Swapping residues in a minibinder against a phosphohexomutase domain protein

The target is an alpha-D-phosphohexomutase alpha/beta/alpha domain-containing protein from Bacteroidota.

Target sequence: MNKIKFGTDGWRAIIGDDYTVENVARVTVAVAKFLHERYENPSVVIGHDCRFAGKLFADTAAKVFALNNIKVMLAHSFVTTPMVSLAVVQRNASLGVVITASHNPPSYNGYKLKGEFGGPLLPNDVEIVENLIPDKCDLDFKSVKIEDFIFKNILK

Starting binder: GFEEMEAFLREQGKDEKFIKKMLKVAKEIVKENPKKGSEKMIEMIEEKLKNEEDYEEMVDYLVVLLYQYLQ

Computed backbone of the complex, before any changes:
């Protein structure tokens, strides 16, 4: 079992190595638990950039959030990190998730967290999320339909 | 306003160099008066910060702060 570590700028790993659907699901369960501990009606904005398999991993996160009773607002098209930051504020979301690895080589993808103010989730809260990551995700999320979560224009 | 933006950045632990640059750019963007919360506003922020060492962090903060605190 490999522990998933977040840096200040989120979790990043090599696609197909440590950056897998299962590990994205594990991280997402932790984020959902974090949100339920702090919000009565938690909600999340999710987006991804053009990195390989961004849609697959963003969809995985959306499905796992939905199964954990988090309101999901999933971007239809590619978005940048600042677009997700702004969308969190515009939509009054509890948190934002960006599937991106910024300046890492193309073999990487990542999982960035934006707090309710829209900027980076603060280090203490990132540590809390990191400590909540389960050893495995037992949810059967692959059957979840995402169509109802998709926003054509994530920015207002 | 700008005073609230400055106070927020200090609360987040940002140093004087970071805050000074953010306020300078914020003032320049307000003068050009883009639609708040638009892709154009984001593009303007990115262009003005493109050469900064802390580019990504500065963009993330400024996008939000201009939307939240400025008229």
């Amino acid at each position: 079992m490999n522990k998933i570590k977040f840096g200040t700028d989120g979790w990043r790993a090599i696609i197909g190595d440590d950056y897998t659907v299962e590990n994205v699901a594990r991280v997402t369960v932790a984020v959902a638990k974090f949100l339920h501990e702090r919000y009565e009606n938690p909600s999340v904005v999710i987006g991804h950039d053009c990195r390989f398999a961004g849609k697959l991993f963003a969809d995985t996160a959306a499905k796992v959030f939905a199964l954990n009773n988090i309101k999901v607002m999933l971007a239809h098209s590619f978005v940048t990190t600042p677009m997700v930051s702004l969308a969190v504020v515009q939509r009054n979301a509890s948190l934002g998730v960006v599937i991106t690895a910024s300046h890492n080589p193309p073999s990487y993808n990542g999982y960035k967290l934006k707090g309710e103010f829209g900027g980076p989730l603060l280090p203490n809260d990132v540590e809390i999320v990191e400590n909540l990551i389960p050893d495995k995700c037992d949810l059967d999320f692959k059957s979840v339909k995402i169509e109802d979560f998709i926003f054509k224009n994530i920015l207002k | 306003g700008f005073e609230e933006m400055e106070a927020f950045l200090r609360e987040q632990g940002k140093d004087e160099k970071f805050i000074k640059k953010m306020l300078k750019v914020a003032k320049e963007i307000v003068k050009e008066n883009p639609k708040k919360g638009s892709e154009k506003m984001i593009e303007m922020i990115e262009e003005k910060l493109k050469n900064e060492e802390d580019y990504e962090e500065m963009v993330d903060y400024l996008v939000v702060l201009l939307y939240q605190y400025l008229q």

All structures and binding effects described here are computed predictions, and none is a laboratory measurement.

What happens with D60->N, V63->S, V64->A and Q68->Y in the binder's fourth helix? Predicted affinity decreases sharply. D60 originally forms a salt bridge with target K114, while the other three lie against target S85, L86, V89 and G118. Neutral asparagine cannot keep that charge pair, which may contribute, but the variant has no reliable placement to inspect. The starting design remains the baseline.

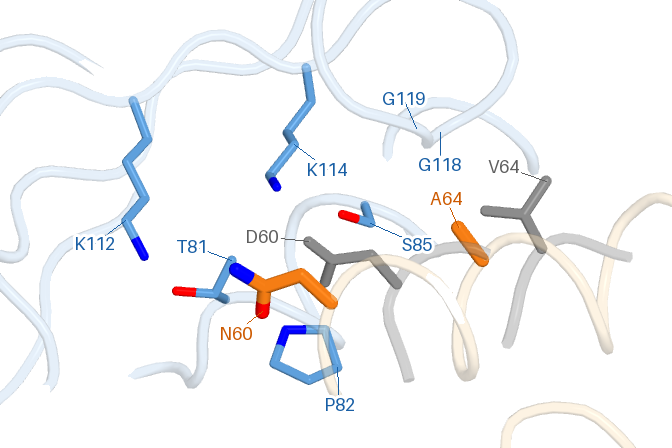
V64->A and D60->N near target P82, S85 and K114, with old side chains gray, new ones orange and target residues blue. Here and below, any dashes link polar atoms that lie close in one sampled model; only those that persist from model to model count as bonds in the text.

How do E39->N and Y61->I fare? The pair scores below the baseline and is dropped. E39, in helix 3, only grazes the target, whereas Y61 rests on target F117 and P120. Losing that aromatic ring seems the likelier cause, though the new contacts are uncertain.

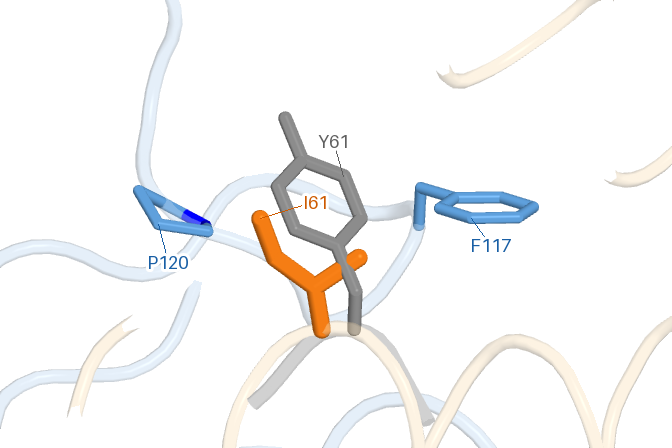
Y61->I beside target F117 and P120.

What about G37->T, E56->R and D60->W? This step is predicted to impair binding severely. In the baseline, the backbone of loop residue G37 hydrogen-bonds to target Q90, and E56 and D60 pair with target K112 and K114. Offering those lysines a positive charge and a bulky ring is plausibly a poor match, and no dependable complex emerges.

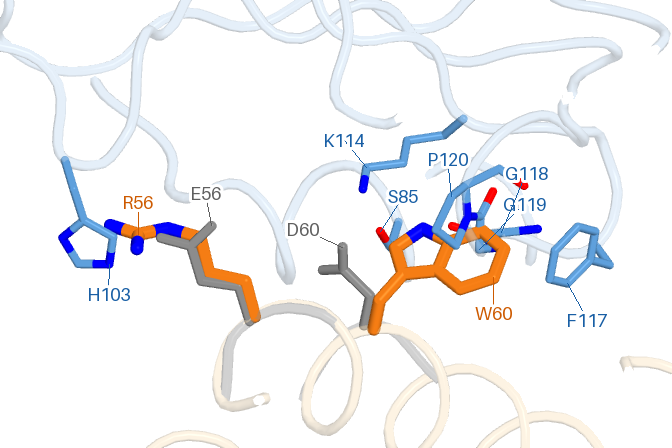
D60->W and E56->R overlaid on the earlier pose, near target H103, K114 and P120.

What does G37->N do alone? The predicted effect is positive, and this becomes the baseline. N37 gives up the backbone bond to target Q90 and holds no lasting contact, but neighboring binder S38 now hydrogen-bonds to Q90. The loop apparently has another way to engage the same partner.

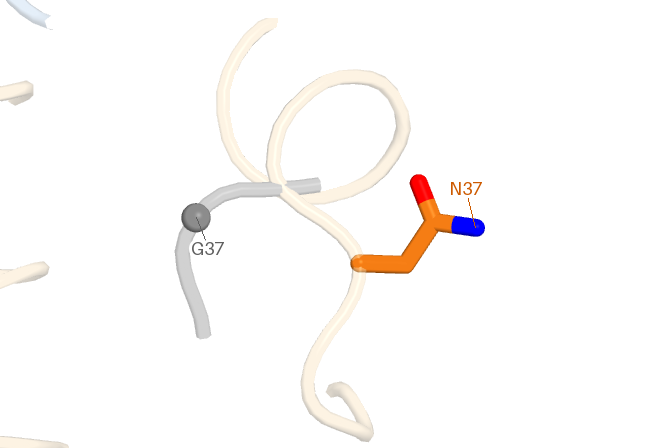
G37->N, with the old binder overlaid on the new pose.

What follows from F8->S, E46->K and Y67->N? The variant scores far below the baseline and cannot be placed with confidence. Before the swaps, F8 in helix 1 leans on target F117, Y67 covers target L86, V89 and Q90, and E46 skims target P82. Small polar side chains probably cannot replace the two rings, although the charge reversal may also matter.

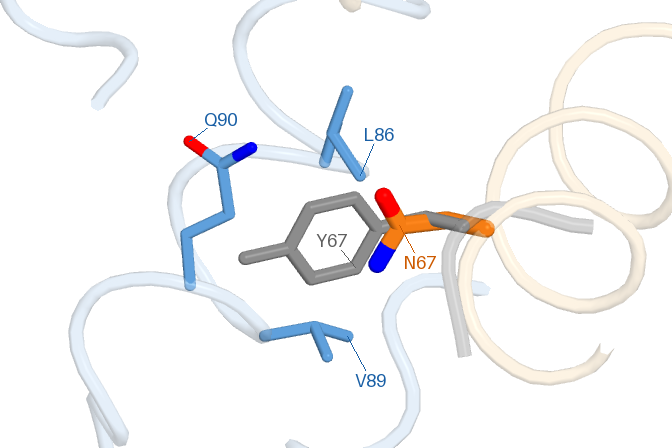
Y67->N facing target L86, V89 and Q90.

How does the design respond to V59->L and D60->E? Predicted affinity is essentially unchanged, so the baseline stays. Both helix 4 side chains lengthen but keep their character: L59 still meets target P82, and E60 still pairs with target K114, though without the hydrogen bond from D60 to target S85.

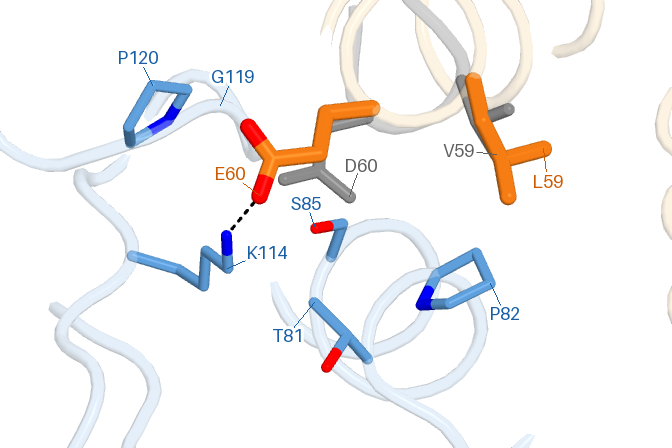
D60->E and V59->L near target P82, S85 and K114.

What is the effect of E56->T? It is predicted to impair binding and is not kept. Threonine merely brushes target H103 and loses the salt bridge to target K112. That pairing appears to outweigh both relief from the like charge of target D9 and a new contact between binder L65 and target F117.

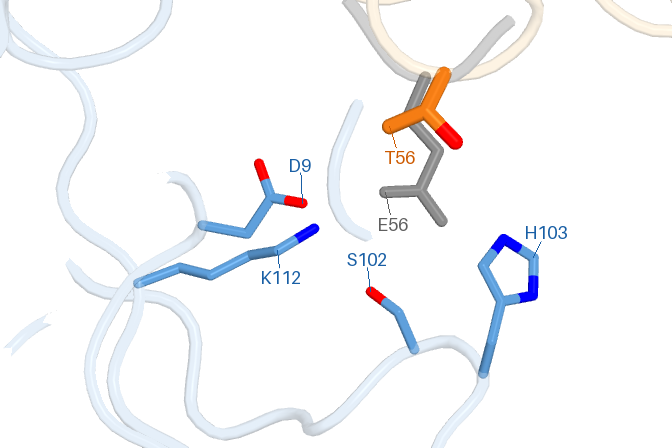
E56->T among target D9, S102, H103 and K112.

And D15->S in a loop, with F18->W in helix 2? Predicted affinity increases, and both swaps carry forward. Neither position holds onto the target before or after, but binder L65 now settles against target F117. An indirect adjustment of the binder's fold could be responsible, through either swap or both.

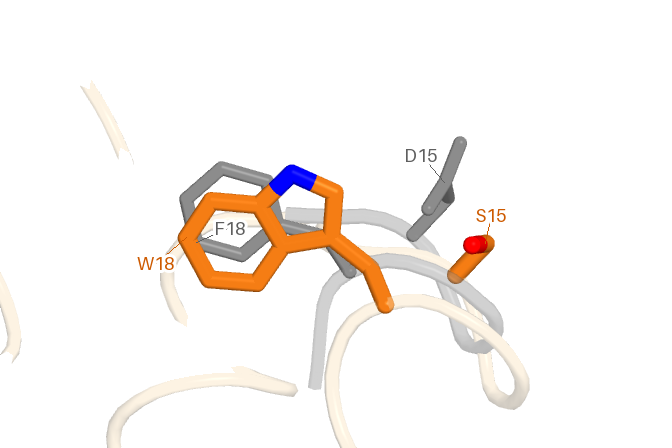
D15->S and F18->W, with no target residue close enough to show.

Where do F8->R, V59->L and Y61->R lead? The predicted effect is strongly negative. L59 keeps the contact with target P82, but the arginines largely abandon target F117, where both rings sat. Binder V64 and L65 also leave F117, and I42 leaves target L86. Since L59 was tolerated earlier, the likely problem is putting charges against a hydrophobic ring.

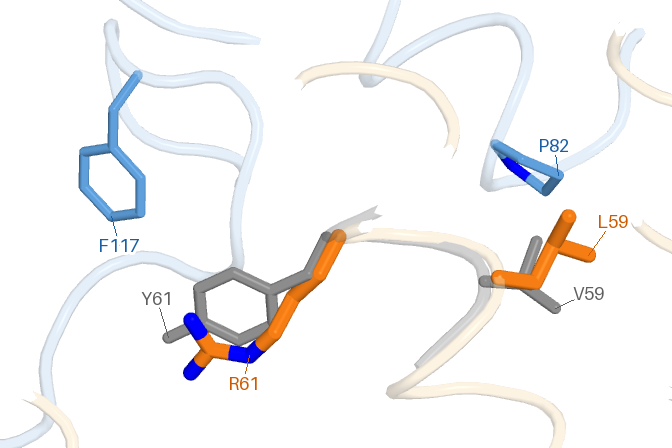
V59->L and Y61->R with target P82 and F117.

What if Y61->I comes with V63->L? Predicted affinity decreases steeply, leaving no trustworthy bound arrangement. In the baseline, Y61 meets target F117 and V63 meets target P82. Isoleucine again removes the ring, and the larger leucine may crowd the target helix, but their effects cannot be separated.

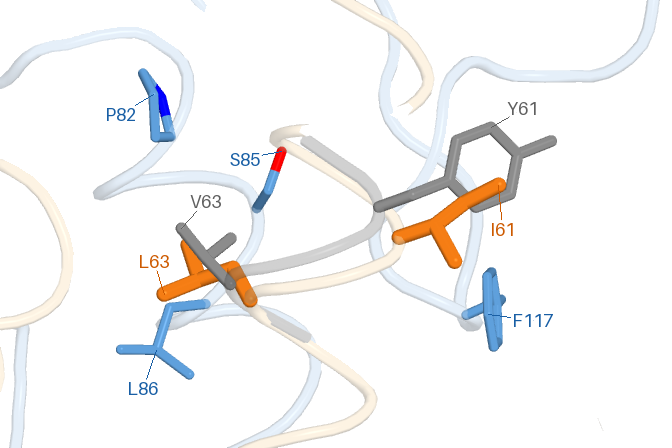
V63->L and Y61->I near target P82, L86 and F117.

How does D60->E combine with L65->K? The combination scores below the baseline. E60 retains the salt bridge to target K114 and adds contact with target T81. However, K65 loses leucine's hold on target F117, and binder V64 loses that contact too, suggesting again that this patch prefers nonpolar neighbors.

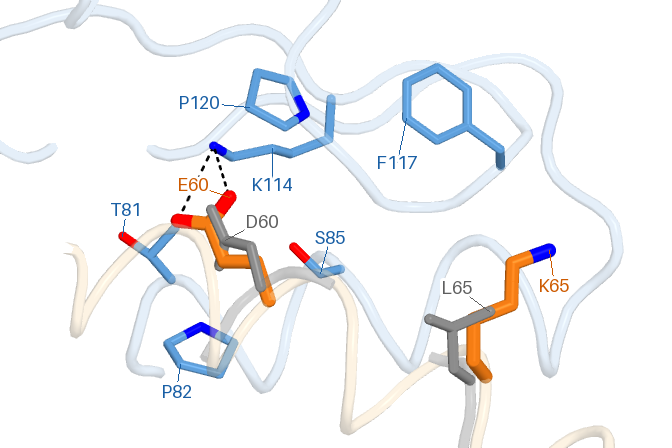
D60->E and L65->K near target T81, K114 and F117.

What comes of K36->I, N37->G, V63->A and V64->G? Together they are predicted to improve binding, and they form the new baseline. I36, like the lysine, has no stable target partner. Restored G37 regains its backbone bond to target Q90, while binder S38 lets go of target Q90, L155 and K156.

A63 and G64 only graze the surface the valines occupied, yet binder M41 now reaches target L86, E57 reaches target P120, and Y61 reaches target G119. Smaller side chains may let helix 4 settle differently, though no single swap can take the credit.

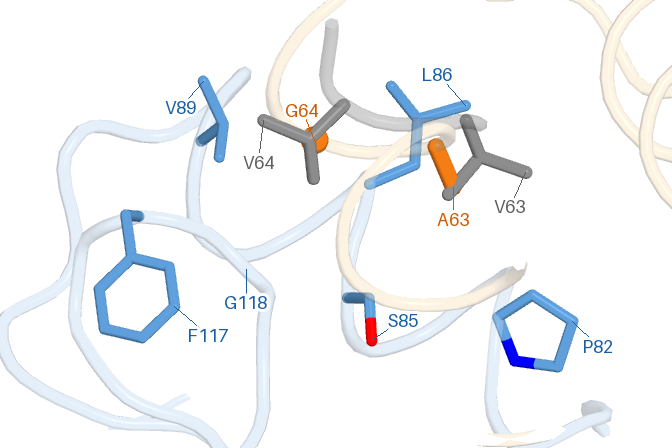
V64->G and V63->A opposite target P82, S85, L86, V89 and F117.

What do Y55->F in helix 4 and Q71->N at the binder's tip bring? Their predicted effect is negative. Neither position steadily engages the target in either form, yet E56 loses its salt bridge to target K112, and the newly gained E57 and Y61 contacts disappear. The cost seems indirect, and its origin is unclear.

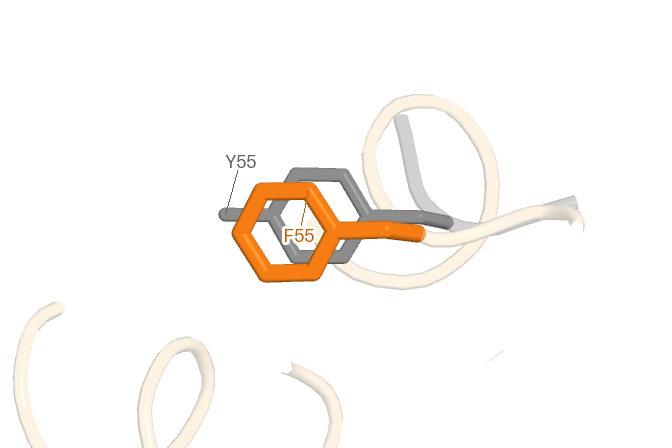
Y55->F, with no target residue near enough to draw.

How about I42->H, E46->Q, E56->V and Y61->F? This step scores far below the baseline, with no credible placement. I42 had nestled against target P82, M83 and L86, with E46 at the edge of P82. E56 had bonded to target H103 and K112, and Y61 had spanned target F117, G119 and P120. A polar ring on the hydrophobic patch and the lost salt bridge are both plausible causes.

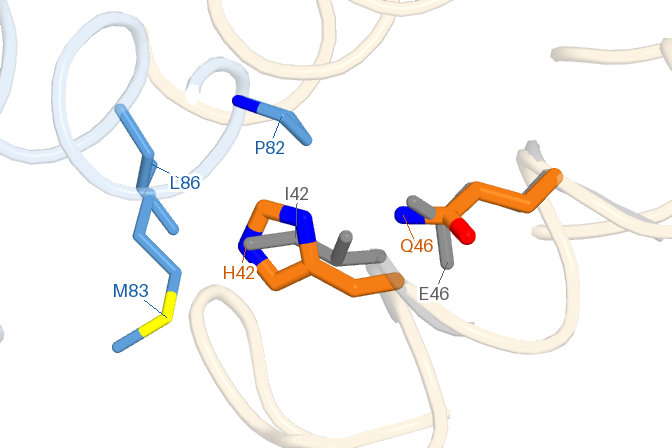
I42->H and E46->Q overlaid on the earlier pose, beside target P82, M83 and L86.

What changes with K35->E, N51->D and Q68->K? Predicted affinity increases, and all three join the baseline. Loop positions 35 and 51 still make no persistent target contact, and K68 brushes target V89 where glutamine brushed both V89 and F117. Binder D60 gains a hydrogen bond to target S85, which may help, but the contacts do not single out a swap.

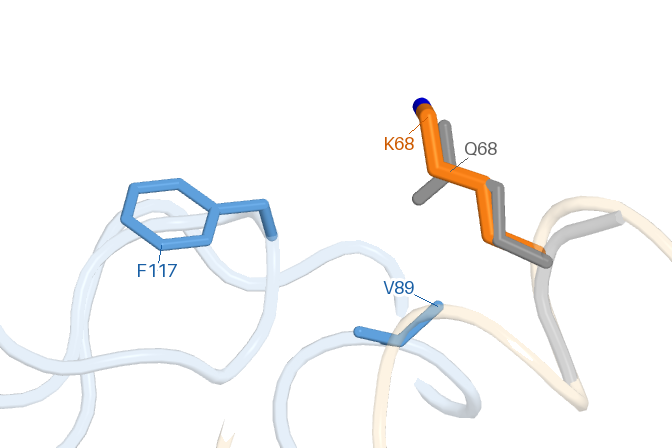
Q68->K near target V89 and F117.

What results from E39->D and K68->R? They are predicted to impair binding greatly, despite preserving both charges. Position 39 stays at the fringe of target M83. R68 moves onto target F117 and A63 onto target P82, while E57 parts from target P120 and Y61 from target G119. Helix 4 may shift unfavorably, though these contacts hardly explain so large a drop.

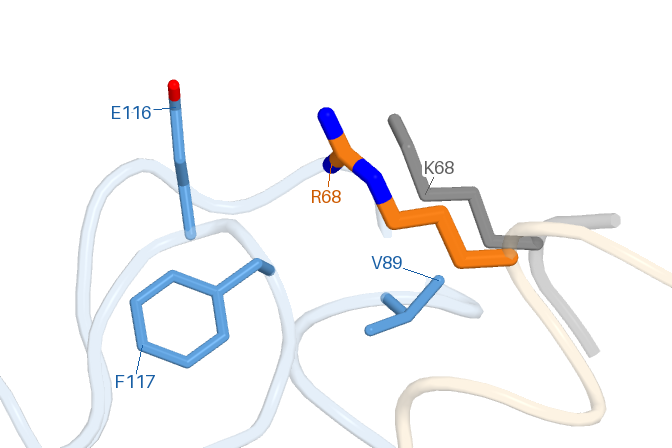
K68->R beside target V89, E116 and F117.

How does M22->A fare alongside D60->E? The pair scores above the baseline and replaces it. Position 22, in helix 2, has no regular target contact either way. E60 gives up the bond to target S85 but keeps the K114 salt bridge and lays its longer chain against target T81, K114 and P120. That packing may help here, but earlier steps containing E60 brought no gain, so the changed surroundings or A22 could matter.

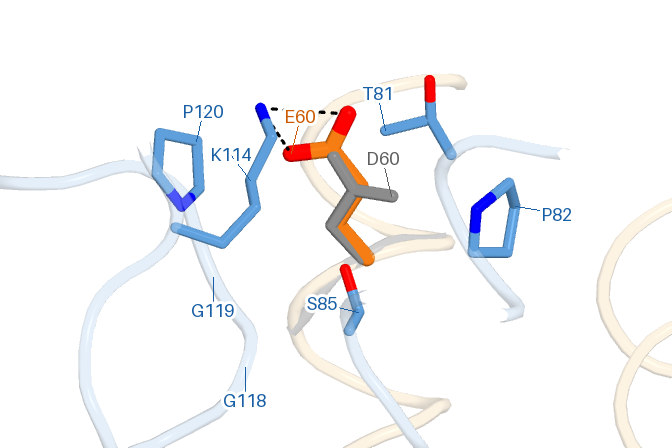
D60->E among target T81, S85, K114 and P120.

What does I42->Y do on its own? Predicted affinity decreases drastically, and the binder's position becomes uncertain. Isoleucine fits against target P82, M83 and L86, a patch that probably cannot accommodate tyrosine's larger ring and polar tip.

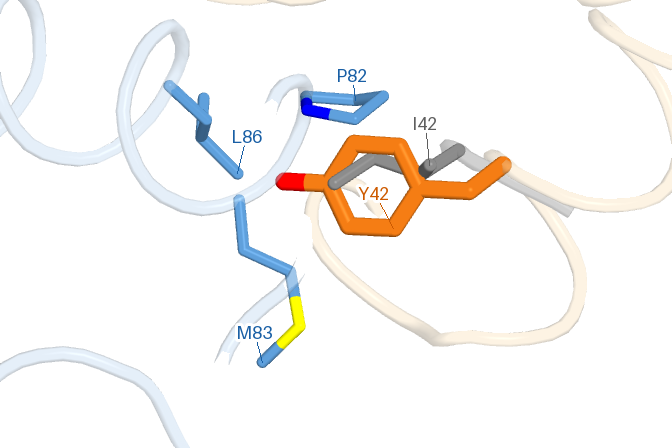
I42->Y facing target P82, M83 and L86.

Which design comes out best? It is the baseline reached with M22->A and D60->E, predicted to bind far better than the start and modelled with a confident interface. It also carries D15->S, F18->W, K35->E, K36->I, N51->D, V63->A, V64->G and Q68->K.

Final binder: GFEEMEAFLREQGKSEKWIKKALKVAKEIVKENPEIGSEKMIEMIEEKLKDEEDYEEMVEYLAGLLYKYLQ

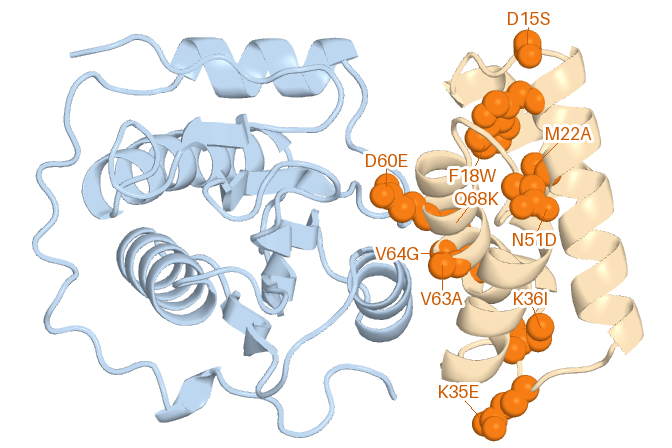
The final complex, with the target pale blue, the binder pale orange and side chains that differ from the start as orange spheres.

So what does this target want from a binder? The predictions favor nonpolar cover on two patches. On the target helix bearing P82, M83, L86 and V89, that means isoleucine at binder position 42, supported by M41, V59 and Y67. On the target loop from F117 to P120, it means the rings of binder F8 and Y61, flanked by Q12 and E57. They also favor acidic side chains at binder 56, near target H103 and K112, and at 60, opposite target K114, along with a hydrogen bond from the binder loop at 37 or 38 to target Q90. Small residues at binder 63 and 64 suit the best design.

The clearest things to avoid are tyrosine at 42 and threonine at 56, each tested alone. Combined swaps also argue against removing the rings at 8, 61 and 67, losing the negative charge at 60, or bringing positive charges against target F117.